# Designing a nanobody against BolA

The target is the cell division protein BolA from Alteromonadales.

Target sequence: MDLEQIKQLLNDSLDLSDIQVKAEGSHLEIVAVSESFAGQRSLKRQQAIYAPLMDMIADGTIHAVAIKAFTEEEYRKHKLLNF

Starting nanobody, numbered sequentially along the chain: QVQLVESGGGMVQPGGSLRLSCAASGFTFSSSSFSWVRRAPGKGPEWVSTISASGSSTSYAESVEGRFTISRDNAKNTLYLQMNSLKPEDTALYYCAKEDKESDYGPTIYWGQGTQVTVSS

In silico complex, binder last:
Amino acid sequence: MDLEQIKQLLNDSLDLSDIQVKAEGSHLEIVAVSESFAGQRSLKRQQAIYAPLMDMIADGTIHAVAIKAFTEEEYRKHKLLNF
Amino acid sequence: QVQLVESGGGMVQPGGSLRLSCAASGFTFSSSSFSWVRRAPGKGPEWVSTISASGSSTSYAESVEGRFTISRDNAKNTLYLQMNSLKPEDTALYYCAKEDKESDYGPTIYWGQGTQVTVSS
Repeated sequence: MDLEQIKQLLNDSLDLSDIQVKAEGSHLEIVAVSESFAGQRSLKRQQAIYAPLMDMIADGTIHAVAIKAFTEEEYRKHKLLNF
Repeated sequence: QVQLVESGGGMVQPGGSLRLSCAASGFTFSSSSFSWVRRAPGKGPEWVSTISASGSSTSYAESVEGRFTISRDNAKNTLYLQMNSLKPEDTALYYCAKEDKESDYGPTIYWGQGTQVTVSS
């Protein structure tokens, strides 16, 4: 699994201010930060992030995806509460 | 450790039926709610249906209401989607999704690989 390819794909598809991608085998973990998520429910944020990945999910490169999607303010708070 | 494996997809004529299954492992199945999400060619993902952990609460997208039935068998750790009166617009890759509520900043959603459903004459 090519994590830099995944980061590039997500950056090309979304207006991200930060992205972290981690993989264990075919299990992908993503933290994505964007002001565009403001006012969006978690499901809609999730859909925006995995939409560009659906081809890789379908061909078996990615079997499972765990996604956390934050605004910049939410991410700042998350980092303080989970230090 | 979380694994979701969909099966039961295939080709069917309009008006036909299929039953999708999602075998789950690596977590406590009976404590989790589940959703079916589909992706048609050239389109983004579309939520289809959700079922509560107990199975007592179900919900459906308007486009499938009355035709699709979500169910679960907690003894077999398996989620189902019964699809009746299938239409060409139901053609899609169907995914099983598990919601894990570990954070105040939004749930972590785990996805399977999907099973293909093709409805054509």

Binding has not been measured: every structure and outcome described here is a computed prediction.

## The binder's CDR3 loop

Problem: The starting design is the first template, the design against which a mutant is judged. What does Y110D do in its third hypervariable loop, CDR3?

Solution: The replacement is a predicted loss. It exchanges the broad aromatic ring of binder Tyr110 for a short, negatively charged side chain. Neither design can be placed reliably on BolA, so no particular contact explains the result. The template stays as it is.

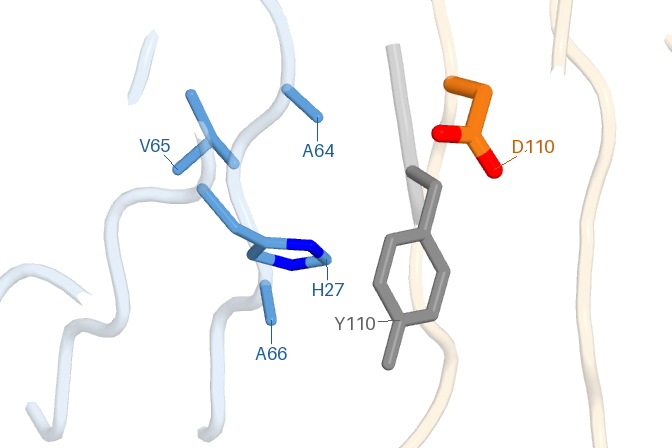
Y110D near target His27, Ala64, Val65 and Ala66, with the old side chain in gray, the new one in orange and target residues in blue. Throughout, dashed lines are the polar contacts of just the one model drawn; a bond that most other predictions lack is treated as absent in the text.

Problem: How does G106S/Y110T fare, with small hydroxyl-bearing side chains at two CDR3 positions?

Solution: This mutant ranks worse and is dropped. Serine restricts a backbone that glycine leaves flexible, and threonine offers much less surface than tyrosine. The binding geometry remains uncertain, and this pair alone cannot show which replacement is responsible.

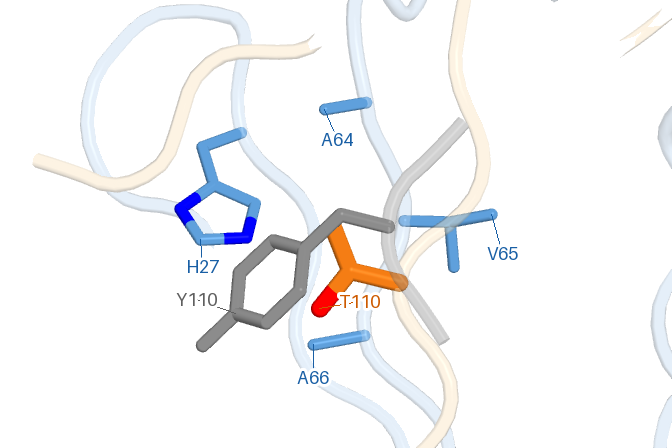
The Y110T replacement beside target His27, Ala64, Val65 and Ala66.

Problem: S103Y/Y105A in effect moves a tyrosine two places earlier in the binder's loop. Does that matter?

Solution: The ranking is essentially unchanged, and the template is retained. The new ring might compensate for the old one, or neither may matter much in a binder that has no settled position on the target. There are no dependable contacts to decide between these readings.

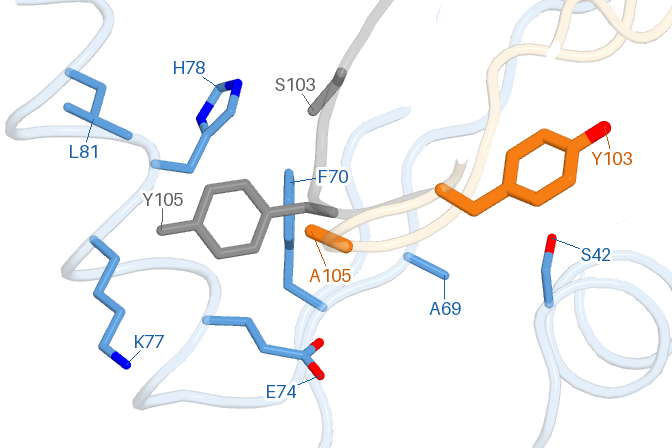
S103Y/Y105A among target residues including Ser42, Ala69, Phe70 and Glu74.

Problem: Glutamate reaches one carbon farther than aspartate. What follows from Y110E?

Solution: Y110E is predicted to weaken binding and is set aside. The complex is again too uncertain to interpret. Since both acids lose at binder position 110, the cost could come from adding negative charge, removing the ring, or both.

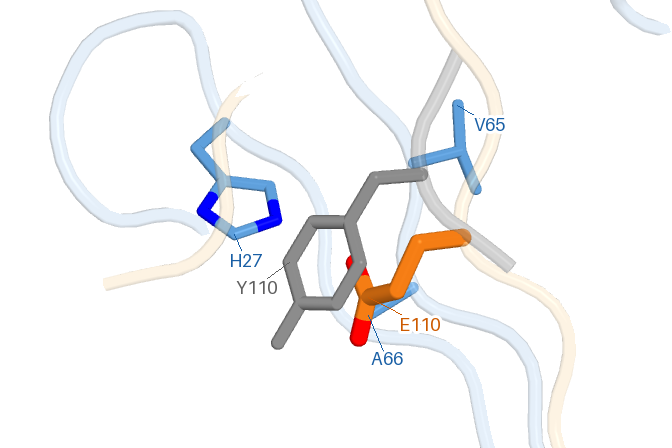
Y110E with target His27, Val65 and Ala66.

Problem: What happens with G106S alone, leaving binder Tyr110 in place?

Solution: It ranks worse than the template, so the serine is unfavorable even without a second replacement. Glycine allows backbone angles that other residues adopt with difficulty, and the loop may need that freedom, although no trustworthy placement supports the idea.

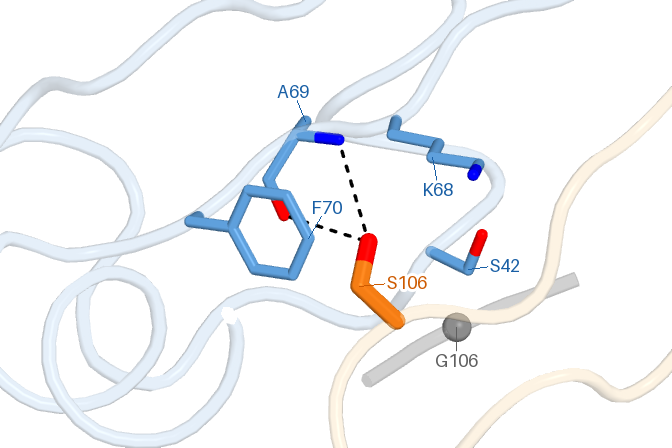
G106S near target Ser42, Lys68, Ala69 and Phe70.

Problem: G106D puts a negative charge at the same binder position. How does it compare with the template?

Solution: The result is a predicted loss, and Gly106 stays. Aspartate can form salt bridges, but neither design docks clearly enough to assign it a partner. With both a neutral and a charged residue losing, simply having a side chain here may be the difficulty.

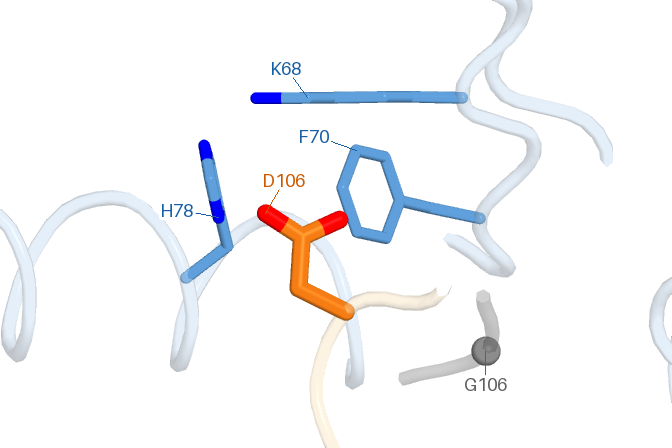
G106D near target Lys68, Phe70 and His78, with the old binder overlaid on the new pose.

## The later residues of CDR3

Problem: T108A removes the hydroxyl and the branching of binder Thr108. What is the effect?

Solution: Binding is predicted to weaken, so the threonine is kept. Side chains that branch close to the backbone favor extended conformations, and alanine gives up that preference. This is only a possible reason, as the binder's position is still unresolved.

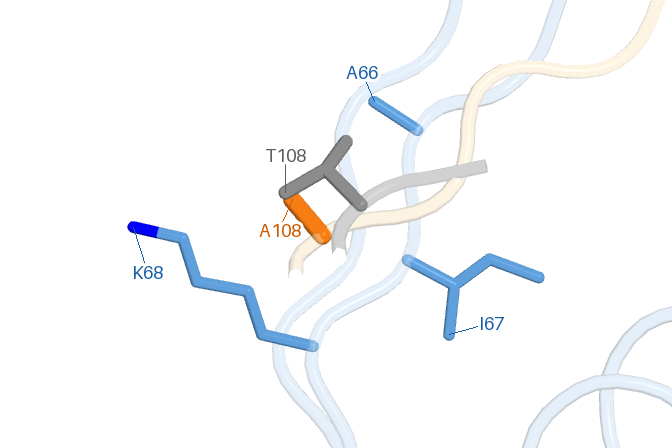
T108A alongside target Ala66, Ile67 and Lys68.

Problem: And T108F, which places a large hydrophobic ring there?

Solution: This mutant also ranks worse and is discarded, with no reliable interface to explain why. Both shrinking and enlarging binder Thr108 are unfavorable, which suggests that its shape or its hydroxyl counts for more than bulk.

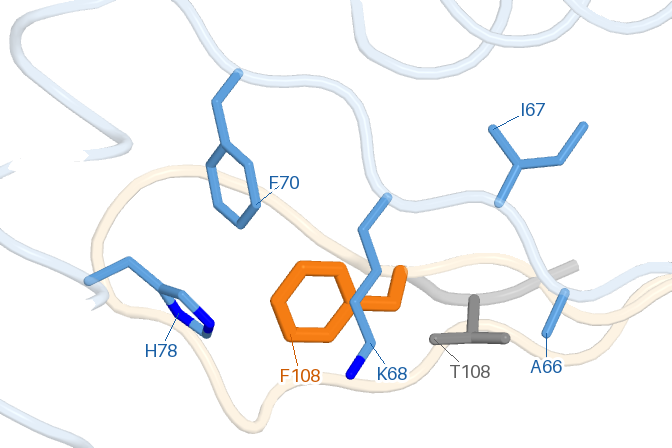
T108F with target Ala66, Ile67, Lys68, Phe70 and His78.

Problem: One residue along, I109M exchanges a branched hydrophobic side chain for an unbranched one. What do you expect?

Solution: This is a large predicted gain, and the mutant becomes the template. Where the isoleucine design has no clear placement, this one docks confidently. Binder Met109 lies against Tyr50 on a target helix, while its backbone hydrogen-bonds to the backbone of Val65 on a target strand.

Methionine is longer and more flexible than isoleucine, and its sulfur interacts well with aromatic rings. It plausibly reaches the helix while letting the main chain sit against the strand, so that one residue engages both features of BolA.

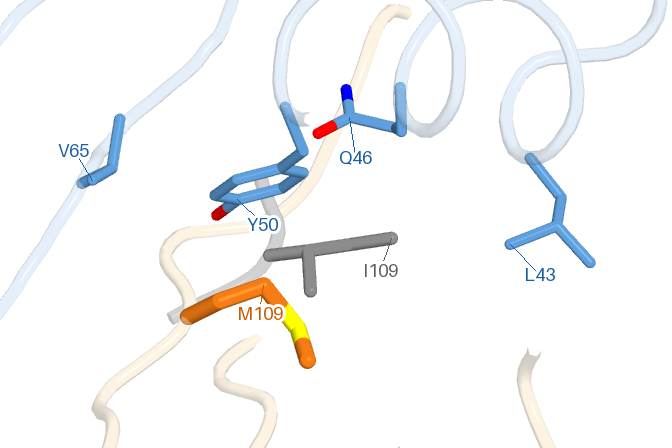
I109M among target Leu43, Gln46, Tyr50 and Val65.

## CDR3 and the neighboring framework

Problem: On the Met109 template, how does E102M/Y105V perform, with two aliphatic side chains added to CDR3?

Solution: It ranks worse and is not carried forward. Binder position 102 has no consistent target contact as either glutamate or methionine. Binder Tyr105 rests against target Phe70 and Glu74, whereas Val105 touches Lys68 instead. Binder Pro107 also loses target Gln46, and binder Thr108 loses target Ala66. Removing the ring may shift this whole stretch, though the two replacements are not separated here.

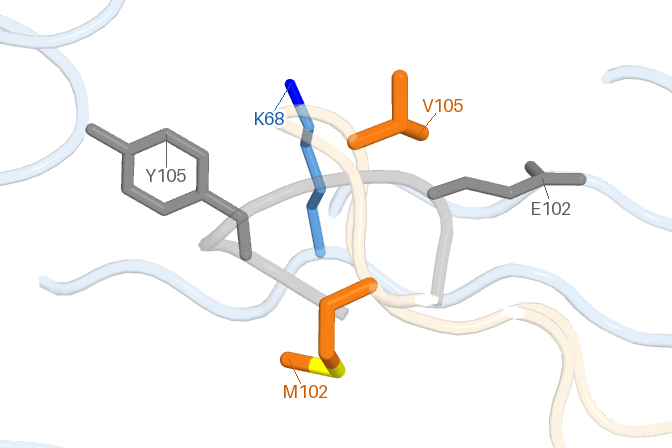
E102M/Y105V and target Lys68, with the old binder superimposed on the new pose.

Problem: E99H/P107E removes one CDR3 glutamate and introduces another in place of a proline. Which way does the ranking move?

Solution: The mutant ranks far better and becomes the template, now carrying E99H/P107E/I109M. Binder Pro107 leans on target Gln46, whereas Glu107 makes a main-chain hydrogen bond with target Ile67. Proline lacks a backbone NH, so replacing it may extend the strand pairing already seen at target Val65. Binder position 99 makes no lasting target contact before or after, but an indirect contribution from His99 cannot be excluded.

The binder's framework shifts too. Its Pro45 gains a backbone hydrogen bond to target Gln47, its Trp47 leaves target Gln47 and Tyr50, and its Tyr95 leaves target Ile57.

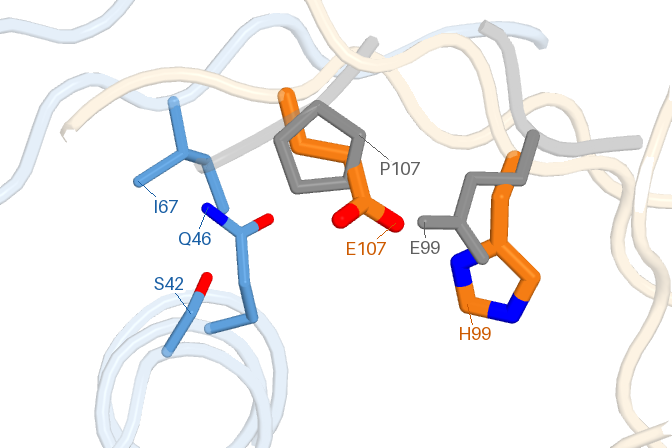
E99H/P107E with target Ser42, Gln46 and Ile67.

## Along the target's strand

Problem: What does Y110Q, a polar but uncharged replacement, do to this template?

Solution: It is predicted to weaken binding, and binder Tyr110 remains. Both tyrosine and glutamine touch target Ala64, so a change of partner does not explain the loss. A flat ring may cover that small hydrophobic side chain more effectively, which would fit the earlier losses with aspartate and glutamate, and with threonine as part of a pair.

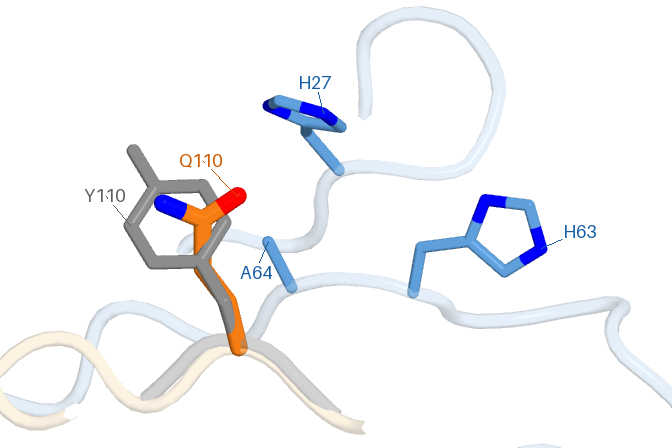
Y110Q beside target His27, His63 and Ala64.

Problem: Binder Gly106 only grazes target Ile67 and Lys68. What happens with G106F?

Solution: The mutant ranks worse, leaving the template unchanged. Phe106 does settle against target Ala66, Ile67 and Lys68. However, binder Pro45 loses its hydrogen bond to target Gln47, and binder Trp47 loses contact with target Leu43. The ring may gain local contact by displacing the rest of the binder. Since serine and aspartate also lose here, glycine's small size or flexibility seems to matter.

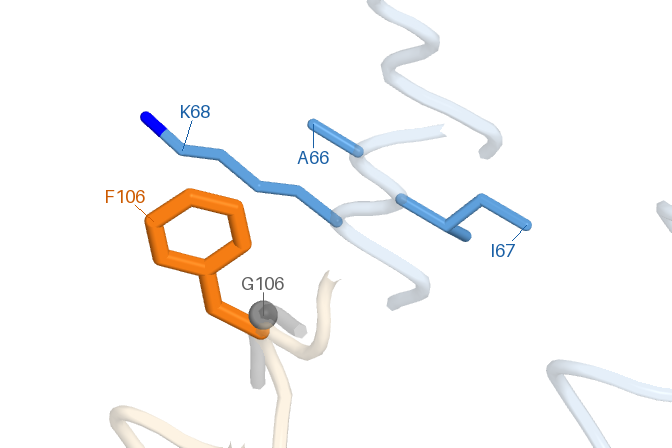
G106F with target Ala66, Ile67 and Lys68.

Problem: Binder Tyr105 sits against the aromatic Phe70 and acidic Glu74 of the target. How does Y105R fare?

Solution: Arginine brings a predicted loss and is not kept. It still touches Phe70 but forms no salt bridge with Glu74. That contact disappears, as does the backbone hydrogen bond to target Ala69. A nearby opposite charge is thus no guarantee of an ion pair.

In the framework, binder Trp47 regains target Gln47 and Tyr50, and binder Tyr95 regains target Ile57. Binder Pro45 meanwhile gives up its hydrogen bond to Gln47 and its contact with Tyr50, so the arrangement partly reverts to that of the previous template.

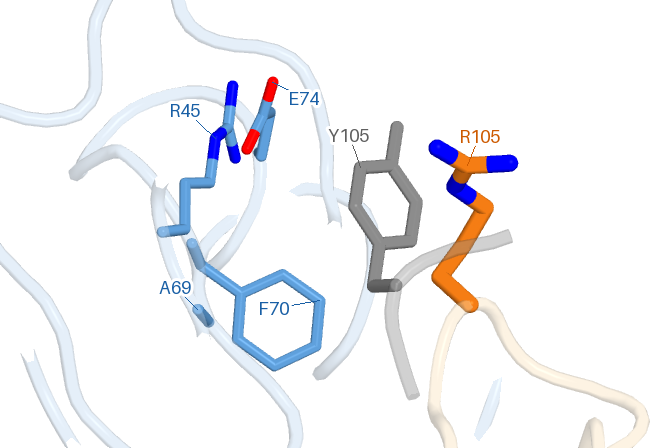
Y105R near target Arg45, Ala69, Phe70 and Glu74.

Problem: G106Y/T108N changes the residues on either side of binder Glu107. What is the outcome?

Solution: It is a large predicted loss, and the template stands. The light touch of binder Gly106 on target Ile67 and Lys68, and the contact of binder Thr108 with target Ala66, give way to a complex that cannot be modelled with confidence. A bulky ring and an asparagine, which favors strands less than threonine does, may together disrupt the backbone pairing. Their separate shares are unknown.

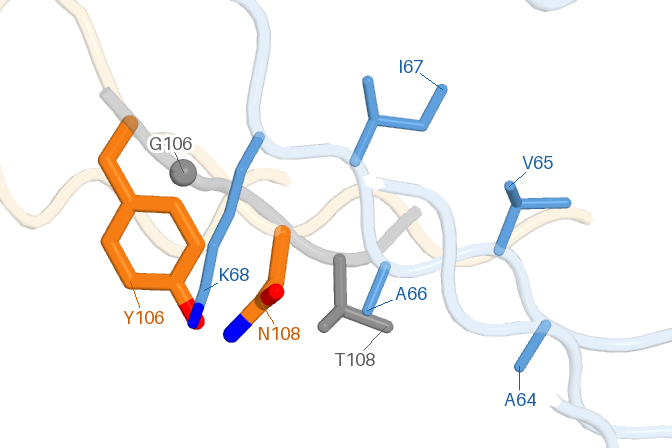
G106Y/T108N along target residues Ala64 to Lys68.

Problem: How does the template respond to T108R, a long, positively charged replacement opposite target Ala66?

Solution: The mutant ranks worse and is dropped. Binder Arg108 keeps the Ala66 contact and adds a salt bridge with target Glu29, while binder Glu107 gains contact with target Gln46. These contacts do not account for the loss. An exposed salt bridge often yields little, and it may not repay the loss of threonine's compact, branched shape, which alanine and phenylalanine also lack.

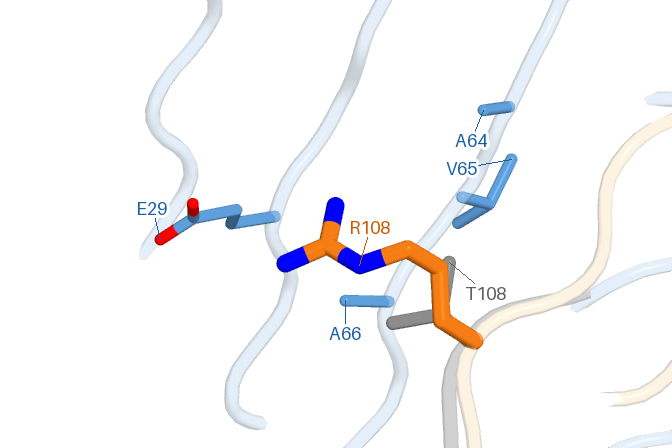
T108R with target Glu29, Ala64, Val65 and Ala66.

Problem: What does Y105V do as a single replacement on the current template?

Solution: It is predicted to weaken binding greatly, so binder Tyr105 stays. Valine still touches target Phe70 but loses target Glu74 and the main-chain hydrogen bond with target Ala69. Arginine loses the same two interactions, suggesting that the tyrosine ring helps hold the backbone in position. The neutral result of S103Y/Y105A need not conflict, since that mutant adds another tyrosine and has no defined docking.

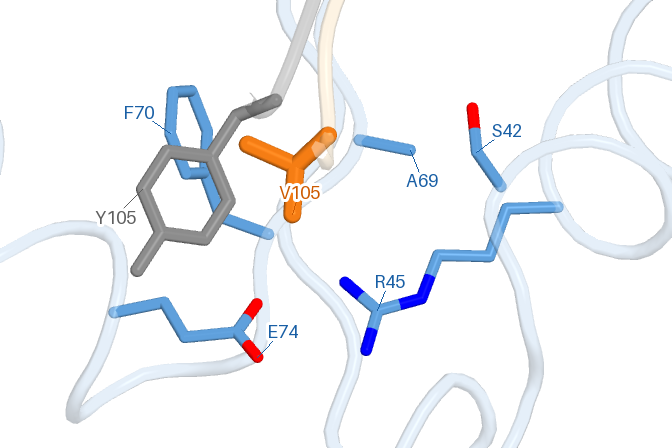
Y105V among target Ser42, Arg45, Ala69, Phe70 and Glu74.

Problem: E107A/T108S shortens two adjacent binder side chains. How does it rank?

Solution: It ranks worse, and neither replacement is kept. Ala107 preserves the backbone hydrogen bond with target Ile67, and Ser108 still meets target Ala66. Binder Ser103 and Gly106 even gain backbone hydrogen bonds to target Ser42, so the contacts offer no clear cause. Losing the branch at position 108 would fit the other mutants there, but the glutamate side chain may contribute as well.

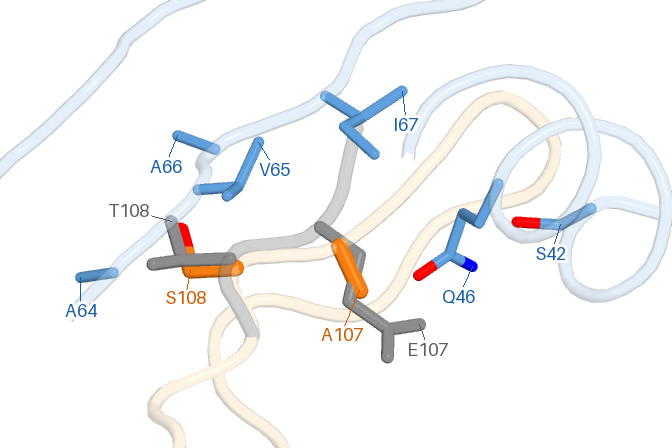
E107A/T108S near target Ser42, Gln46 and residues Ala64 to Ile67.

Problem: Binder Glu102 has no stable partner on the target. What follows from E102I?

Solution: The replacement is predicted to strengthen binding and joins the template. Ile102 nestles against target Ala66, which binder Thr108 also touches, and binder Glu107 picks up contact with target Gln46. A hydrophobic side chain probably suits the alanine's methyl group better than a carboxylate does. Methionine makes no such contact in E102M/Y105V, so shape may matter, although that mutant has a different template and also lacks Tyr105.

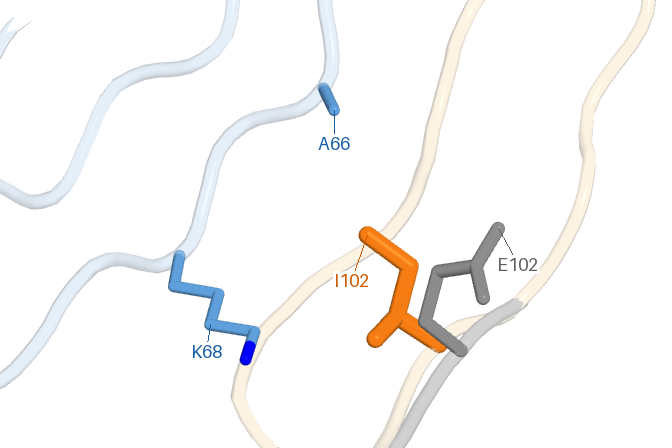
E102I beside target Ala66 and Lys68.

## The whole interface

The best design overall carries E99H/E102I/P107E/I109M. It ranks far better than the start and has a confidently predicted interface.

Final sequence: QVQLVESGGGMVQPGGSLRLSCAASGFTFSSSSFSWVRRAPGKGPEWVSTISASGSSTSYAESVEGRFTISRDNAKNTLYLQMNSLKPEDTALYYCAKHDKISDYGETMYWGQGTQVTVSS

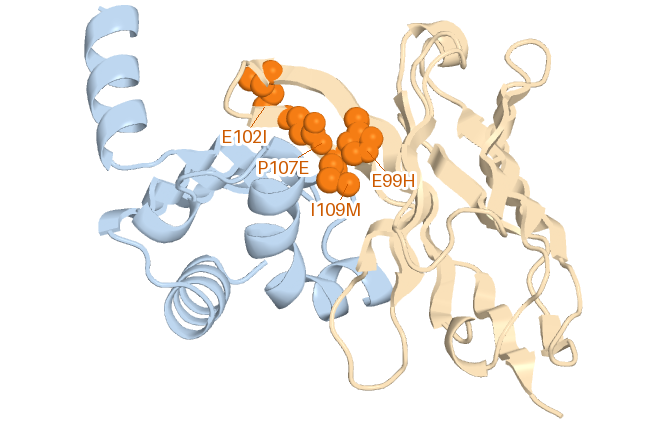
The final complex, with BolA in pale blue, the nanobody in pale orange and the side chains that differ from the start as orange spheres.

The predictions favor a binder that pairs its backbone with BolA from His63 to Ala69. Binder Tyr105, Glu107, Met109 and Trp111 form main-chain hydrogen bonds with target Ala69, Ile67, Val65 and His63, respectively, in the alternating pattern of antiparallel strands.

A largely hydrophobic surface covers the adjacent target helix. Binder Met109 meets Tyr50, while the binder's framework sets Trp111 against Tyr50, Met54 and Ile57, Pro45 against Tyr50, Ala51 and Met54, and Tyr95 against Met54 and Ala58. Binder Pro45 also hydrogen-bonds to target Gln47, and binder Arg39 touches target Met54 and forms a salt bridge with Asp55. These framework positions are never varied, so their preferences remain untested.

Within CDR3, the predictions favor flexible methionine at 109, tyrosine rings at 105 and 110, hydrophobic isoleucine at 102, glycine at 106 and compact, branched threonine at 108. Position 107 appears to need a backbone free to hydrogen-bond, though the gain with glutamate is seen only together with His99. They disfavor adding a side chain at 106, replacing Thr108, or trading either tyrosine of the docked loop for a charged or smaller residue, even where the mutant picks up new contacts.